# Side-chain preferences of a minibinder against a Bacillales PDZ protein

A lone tyrosine stands out on the strands of this binding site, among aliphatic side chains, small polar residues and acidic groups. It belongs to the target, a PDZ domain-containing protein from Bacillales, paired here with a 92-residue minibinder. Every structure and every change in binding below is a prediction, not a measurement.

Target sequence: NAVIAAYQKAGKQVKYSFNGIFASSVVSDMPAKGKIEVGDKIISADGKTYESAEKLIDYISSKKAGEKVTFHIERDTKEKTVVIVLKSFPDDPKRAGIGVALYTDRNVKV

Starting binder: SRRRELRRRLRELIREIREQLRELREFAKKKREFSPGEREELQRIFREAFRNYREVKRLAKEVPGFSSYLKVLQEEFEEAGAEFSRRFGTWI

Initially, helix 2 of the binder lays F50 against target F22, A23, S24, G39 and Y103, while helix 3 reaches target S25 and V38. The terminal loop, T90 to I92, pairs with the target backbone and sets I92 in a hydrophobic pocket. Each variant is built on the running best, and mutations always refer to the binder.

## 1. E40->R + K57->R + E78->A

These mutations are predicted to stabilize binding. Where K57 only grazes the target, R57 forms salt bridges with target E37, D40 and D76 and hydrogen-bonds to the V38 backbone. Its broad guanidinium plausibly suits this acidic cluster, despite target R75 nearby. Binder A78 keeps the backbone bond to target S25 but gives up the K33 salt bridge, and R40 makes scant contact. No mutation is isolated, and all are carried forward.

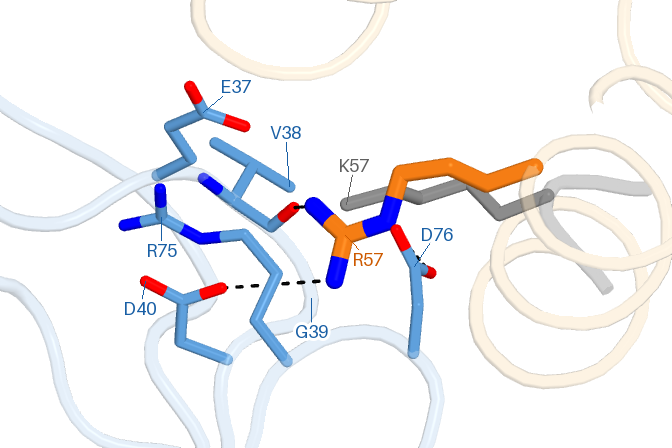
Binder K57->R, with the old side chain gray, the new one orange, and target residues including E37, D40 and D76 blue. Only one of the repeated predictions is pictured each time, with dashes for its possible hydrogen bonds; the text follows the consensus of the predictions, so the two can differ.

## 2. F50->L + R51->K + A82->I

The computed consequence for complex formation is a large loss. No reliable pose emerges, so only the old contacts can be read: binder F50 lies against target F22 and Y103, and binder R51 engages target D105 and N107. Disturbing either could matter.

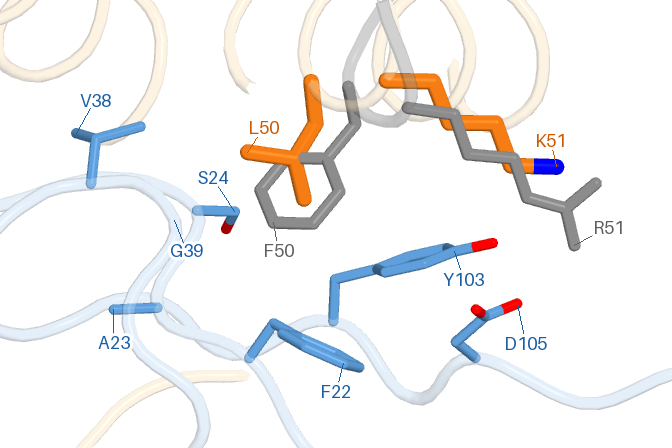
Binder F50->L + R51->K beside target F22, Y103 and D105.

## 3. W91->I

Within the binder, this mutation decreases predicted affinity. Isoleucine retains the backbone bond to target R95 and the packing on G99, V100 and A101, but no longer reaches target V27. In this background, the smaller side chain seems to cover the surface less well.

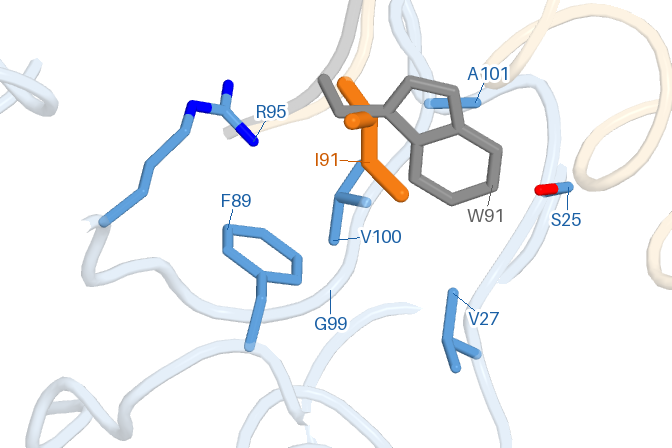
Binder W91->I near target V27, R95 and G99 to A101.

## 4. F50->L

Versus the running best, this variant is expected to be the weaker binder. Leucine still meets target S24 and Y103 but loses F22 and G39. A flat aromatic ring probably spans this patch better than a shorter, branched chain.

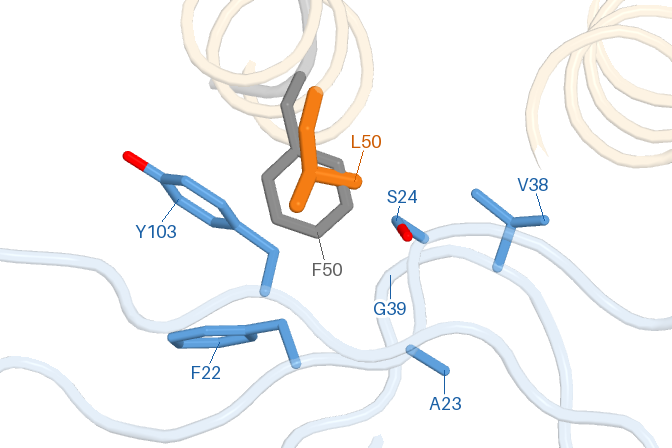
Binder F50->L with target F22, S24, G39 and Y103.

## 5. A78->F + T90->M + I92->Y

This combination is modelled as strongly destabilizing for binding. Of the target pocket lined by L56, I57, I60, F71, I98, V100 and L102, binder Y92 packs only against I57, suggesting that tyrosine is too bulky or polar to enter. Binder M90 also loses the backbone pairing with target L102, and binder F78 the bond to target S25, so the blame may be shared.

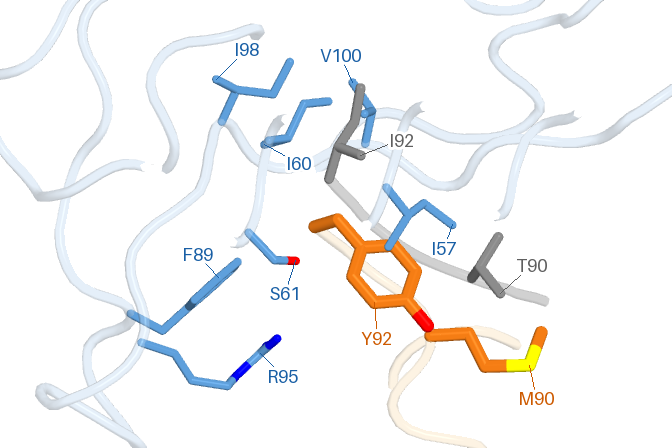
Binder I92->Y + T90->M near target I57, I60, I98 and V100.

## 6. F50->E + R58->K + A82->M

For complex formation, the predicted result is a large loss, and the binder cannot be placed with confidence. Binder R58 and A82 make only slight contact beforehand, so suspicion falls on E50, which puts a carboxylate where a ring lay against target F22 and Y103.

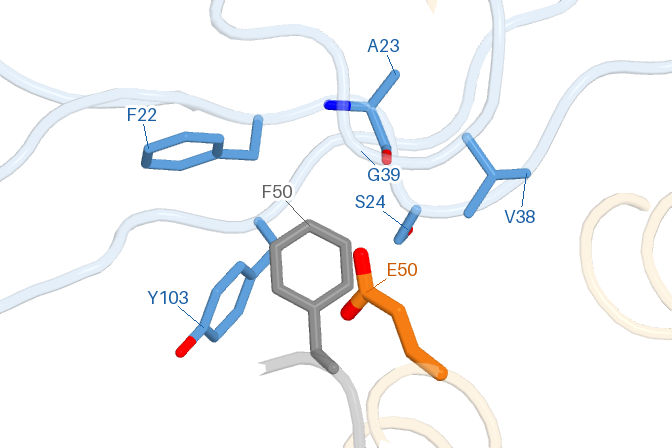
Binder F50->E with target F22, S24 and Y103.

## 7. F77->Q

This mutation in helix 3 greatly increases predicted affinity. Phenylalanine packs against target V38, whereas glutamine only brushes S24 and V38. Elsewhere, binder R57 gains packing on target D76 and binder F84 on target Y103, although binder I92 loses its packing on target V100. Removing the ring may let the helices settle more favorably, but the local contacts do not explain so large a gain. Q77 joins the running best.

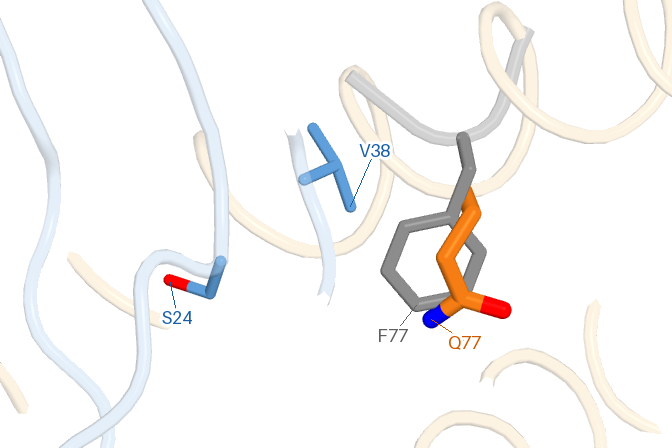
Binder F77->Q beside target S24 and V38.

## 8. K61->L + F84->Y + S85->E

Against the new running best, this variant is predicted to bind more weakly. Binder L61 still touches target D76 but cannot form lysine's salt bridge, and binder Y84 scarcely meets target Y103. Binder E85 gains a hydrogen bond to target S24 and packing on A101, apparently too little to compensate.

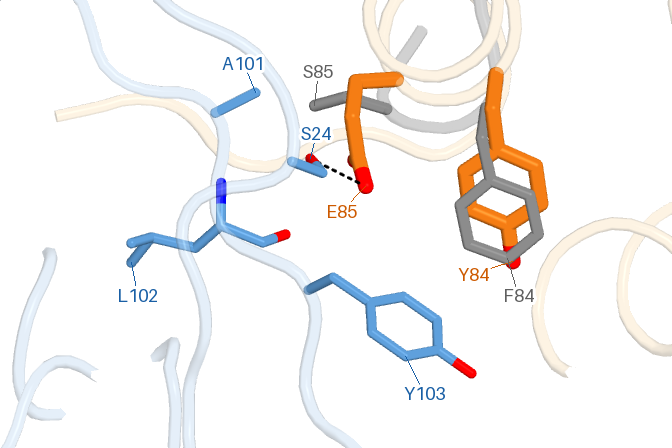
Binder S85->E + F84->Y near target S24, A101 and Y103.

## 9. R57->K + A82->L + I92->M

The computed verdict on these mutations is that they destabilize binding. Binder K57 keeps salt bridges to target E37 and D76 but loses D40 and the backbone bonds to V38 and G39, which suggests that arginine offers more than charge. Binder M92 stays in the pocket, losing target I57 and gaining I42 and V100, while binder L82 remains peripheral.

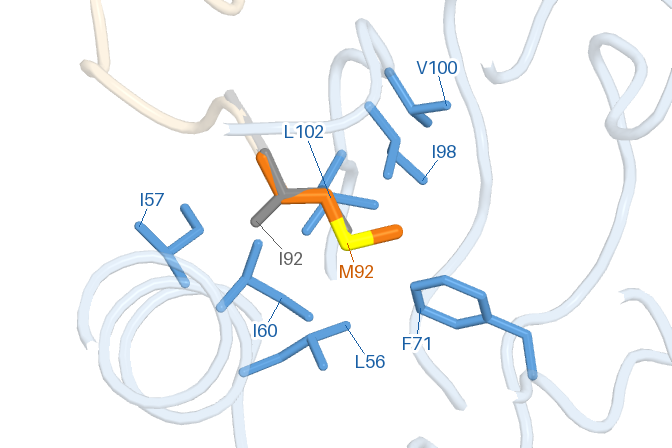
Binder I92->M among target L56, I57, I60, F71 and L102.

## 10. T90->L

The modelled effect of this loop mutation on complex formation is a loss. Both residues rest against target I57 and pair with the L102 backbone, so the contacts leave the result unexplained. Threonine's β-branching may favor the extended conformation that the pairing requires.

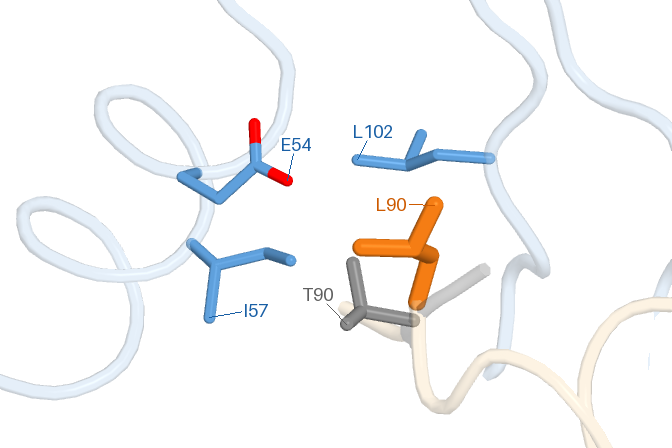
Binder T90->L beside target E54, I57 and L102.

## 11. F46->A + R54->N + R57->F

Within helix 2, these mutations sharply decrease predicted affinity, and no dependable pose results. They remove the F46 ring that meets target Y103, the R54 side chain that lies on target F22 and G39, and the R57 charge facing the acidic cluster. Any of these losses could contribute.

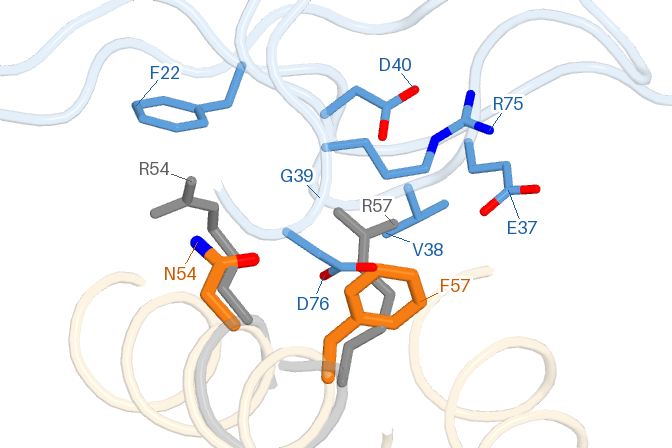
Binder R57->F + R54->N, laid onto the earlier design's pose, near target F22, E37, D40 and D76.

## 12. Y53->R + G89->P + T90->A

Compared with the running best, this variant is expected to be a much weaker binder. Binder R53 loses tyrosine's packing on target V38, and binder A90 keeps its backbone bond but leaves target I57. Binder P89, like glycine, has no lasting contact, though it may constrain the loop. Binder F50 and R54 also shed contacts, hinting at a wider disturbance.

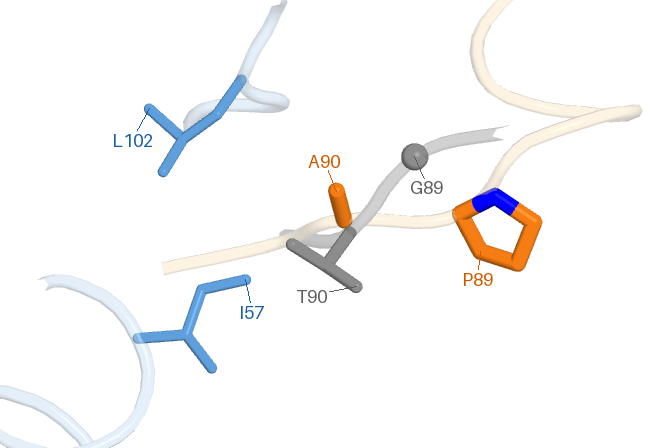
Binder T90->A + G89->P beside target I57 and L102.

## 13. R47->L + R58->I + S85->M

Together these mutations are predicted to be strongly destabilizing for binding. None of the new hydrophobic side chains finds a firm seat: L47 only skims target Y103, where arginine packed, and binder I58 and M85 lose their predecessors' light contacts. Binder R51 also releases target D105 and N107, with binder R54 taking over the salt bridge.

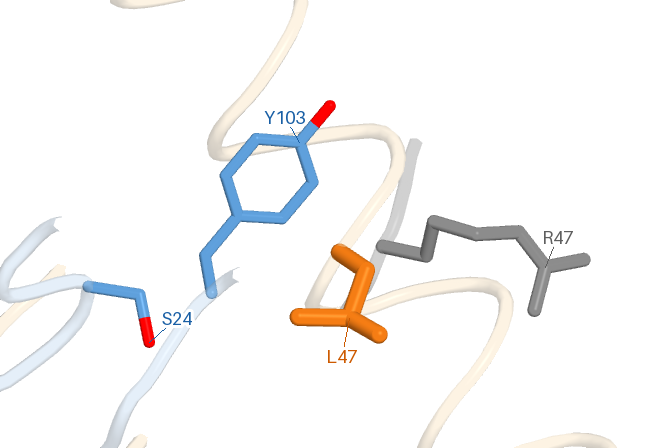
Binder R47->L near target S24 and Y103, with the old binder laid onto the new pose.

## 14. R47->K + R57->Q + R58->Y

The predicted consequence for complex formation is a large loss. Binder K47 preserves packing on target Y103, but Y58 finds no stable partner, and neutral Q57 forfeits the salt bridges to target E37, D40 and D76. That is a plausible cause, although binder R51 again loses its partners too.

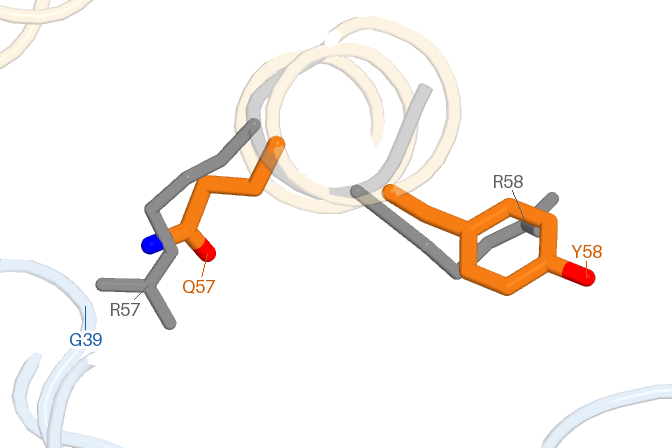
Binder R57->Q + R58->Y near target G39, with the old binder laid onto the new pose.

## 15. Y53->F + A78->G + W91->I

These mutations increase the binder's computed affinity. F53 maintains packing on target V38, and binder G78 the backbone bond to target S25. Binder I91 now keeps tryptophan's contacts, including target V27, and adds target F89. Because W91->I alone misses V27 and is unfavorable in variant 3, its value seems to depend on the surrounding binder, or its companions may supply the gain. All are carried forward.

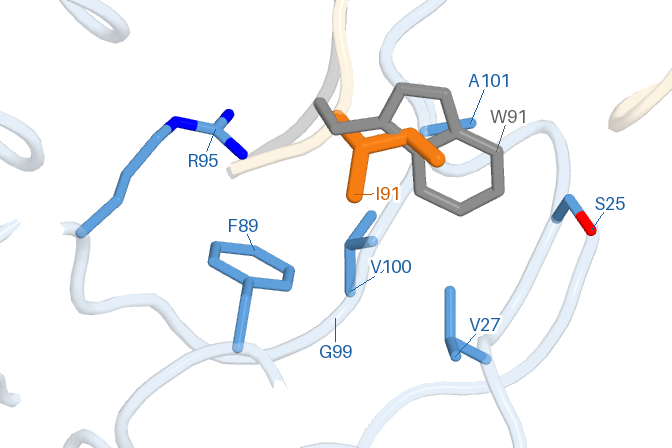
Binder W91->I with target V27, F89, R95 and G99 to A101.

## 16. G89->N + T90->L + I92->M

Versus the updated running best, this variant is modelled as the weaker binder. Binder N89 remains without steady contact, L90 adds target E54, and binder M92 trades target I57 for F71. Between them, binder I91 loses packing on target V27, G99 and V100. Backbone pairing survives, so the cost may lie in side-chain fit.

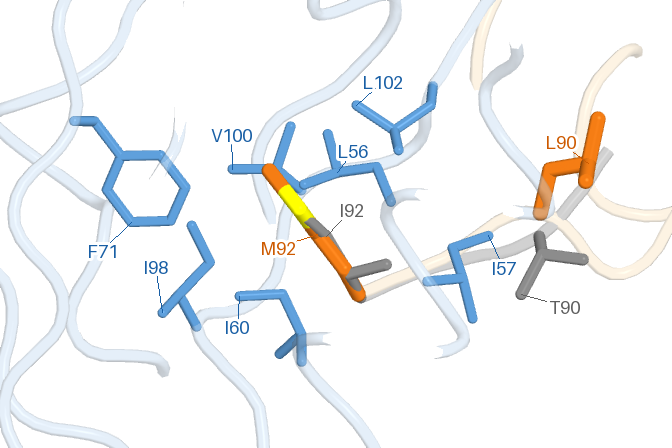
Binder I92->M + T90->L among target L56, I57, I60 and F71.

## 17. F50->L + T90->L + I92->M

The predicted verdict here is a strong destabilization of binding. Binder L90 and M92 behave as in variant 16, while L50 loses target A23, G39 and Y103. F50->L and T90->L are each unfavorable alone, and their costs probably accumulate.

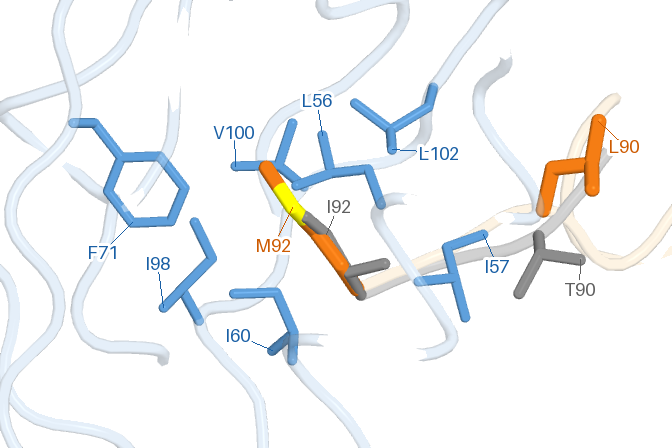
Binder I92->M + T90->L with target I57, I98, V100 and L102.

## 18. R54->H + R57->H + Q74->M

Complex formation is predicted to suffer a large loss, with no trustworthy pose. Histidine is shorter than arginine and mostly neutral, so it is unlikely to reproduce the bonds to target G39 and the acidic cluster. Binder Q74 has only marginal contact beforehand, but its share is not isolated.

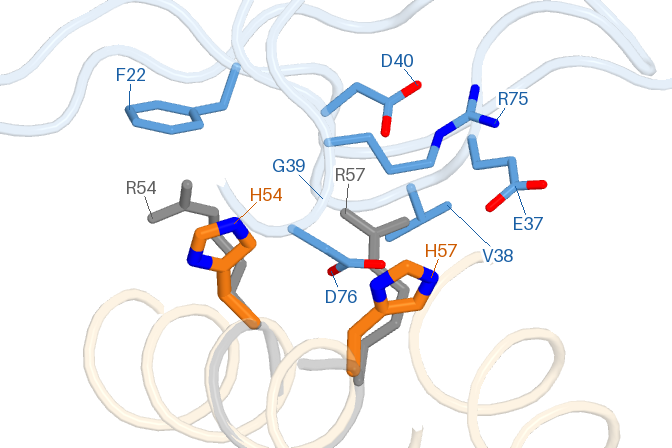
Binder R57->H + R54->H, laid onto the earlier design's pose, near target F22, E37, D40 and D76.

## What the target asks of a binder

The best design overall is variant 15, which carries E40->R + Y53->F + K57->R + F77->Q + E78->G + W91->I. It is predicted to bind far better than the start, with a confidently modelled interface.

Final binder: SRRRELRRRLRELIREIREQLRELREFAKKKREFSPGERRELQRIFREAFRNFREVRRLAKEVPGFSSYLKVLQEEQGEAGAEFSRRFGTII

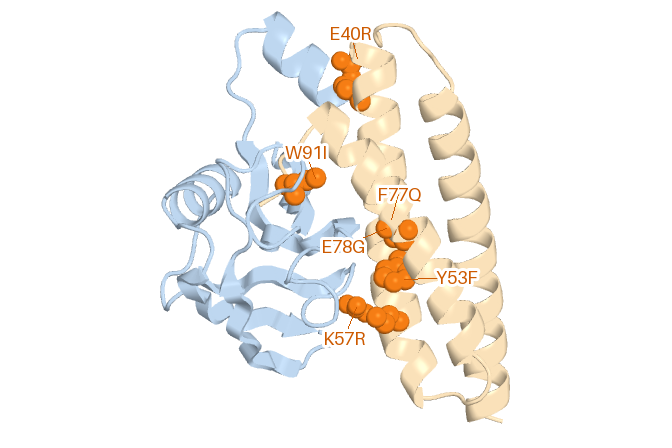
The final complex, with the target pale blue, the binder pale orange and side chains that differ from the start as orange spheres.

The predictions favor a C-terminal tail that pairs with the target backbone from I98 to V100 and at L102. Binder position 92 suits isoleucine, which occupies the hydrophobic pocket; tyrosine and methionine appear only in unfavorable combinations. Position 90 prefers threonine to leucine. Position 91 accepts tryptophan or, in a background where it reaches target V27, isoleucine.

On helix 2, the predictions favor an aromatic F50 spanning target F22 and Y103, and R57 engaging target E37, D40 and D76. Binder R51, R54 and K61 add polar contacts, and a ring at position 53 covers target V38. On helix 3, glutamine is strongly preferred to phenylalanine at position 77, and a small residue suffices at 78, where the backbone makes the bond.

The changes to avoid are shrinking or charging binder position 50, replacing R57, enlarging the terminal residue, and trading the basic side chains of helix 2 for hydrophobic ones. Much of this advice rests on combined mutations, and the cleanest evidence concerns positions 50, 77 and 90.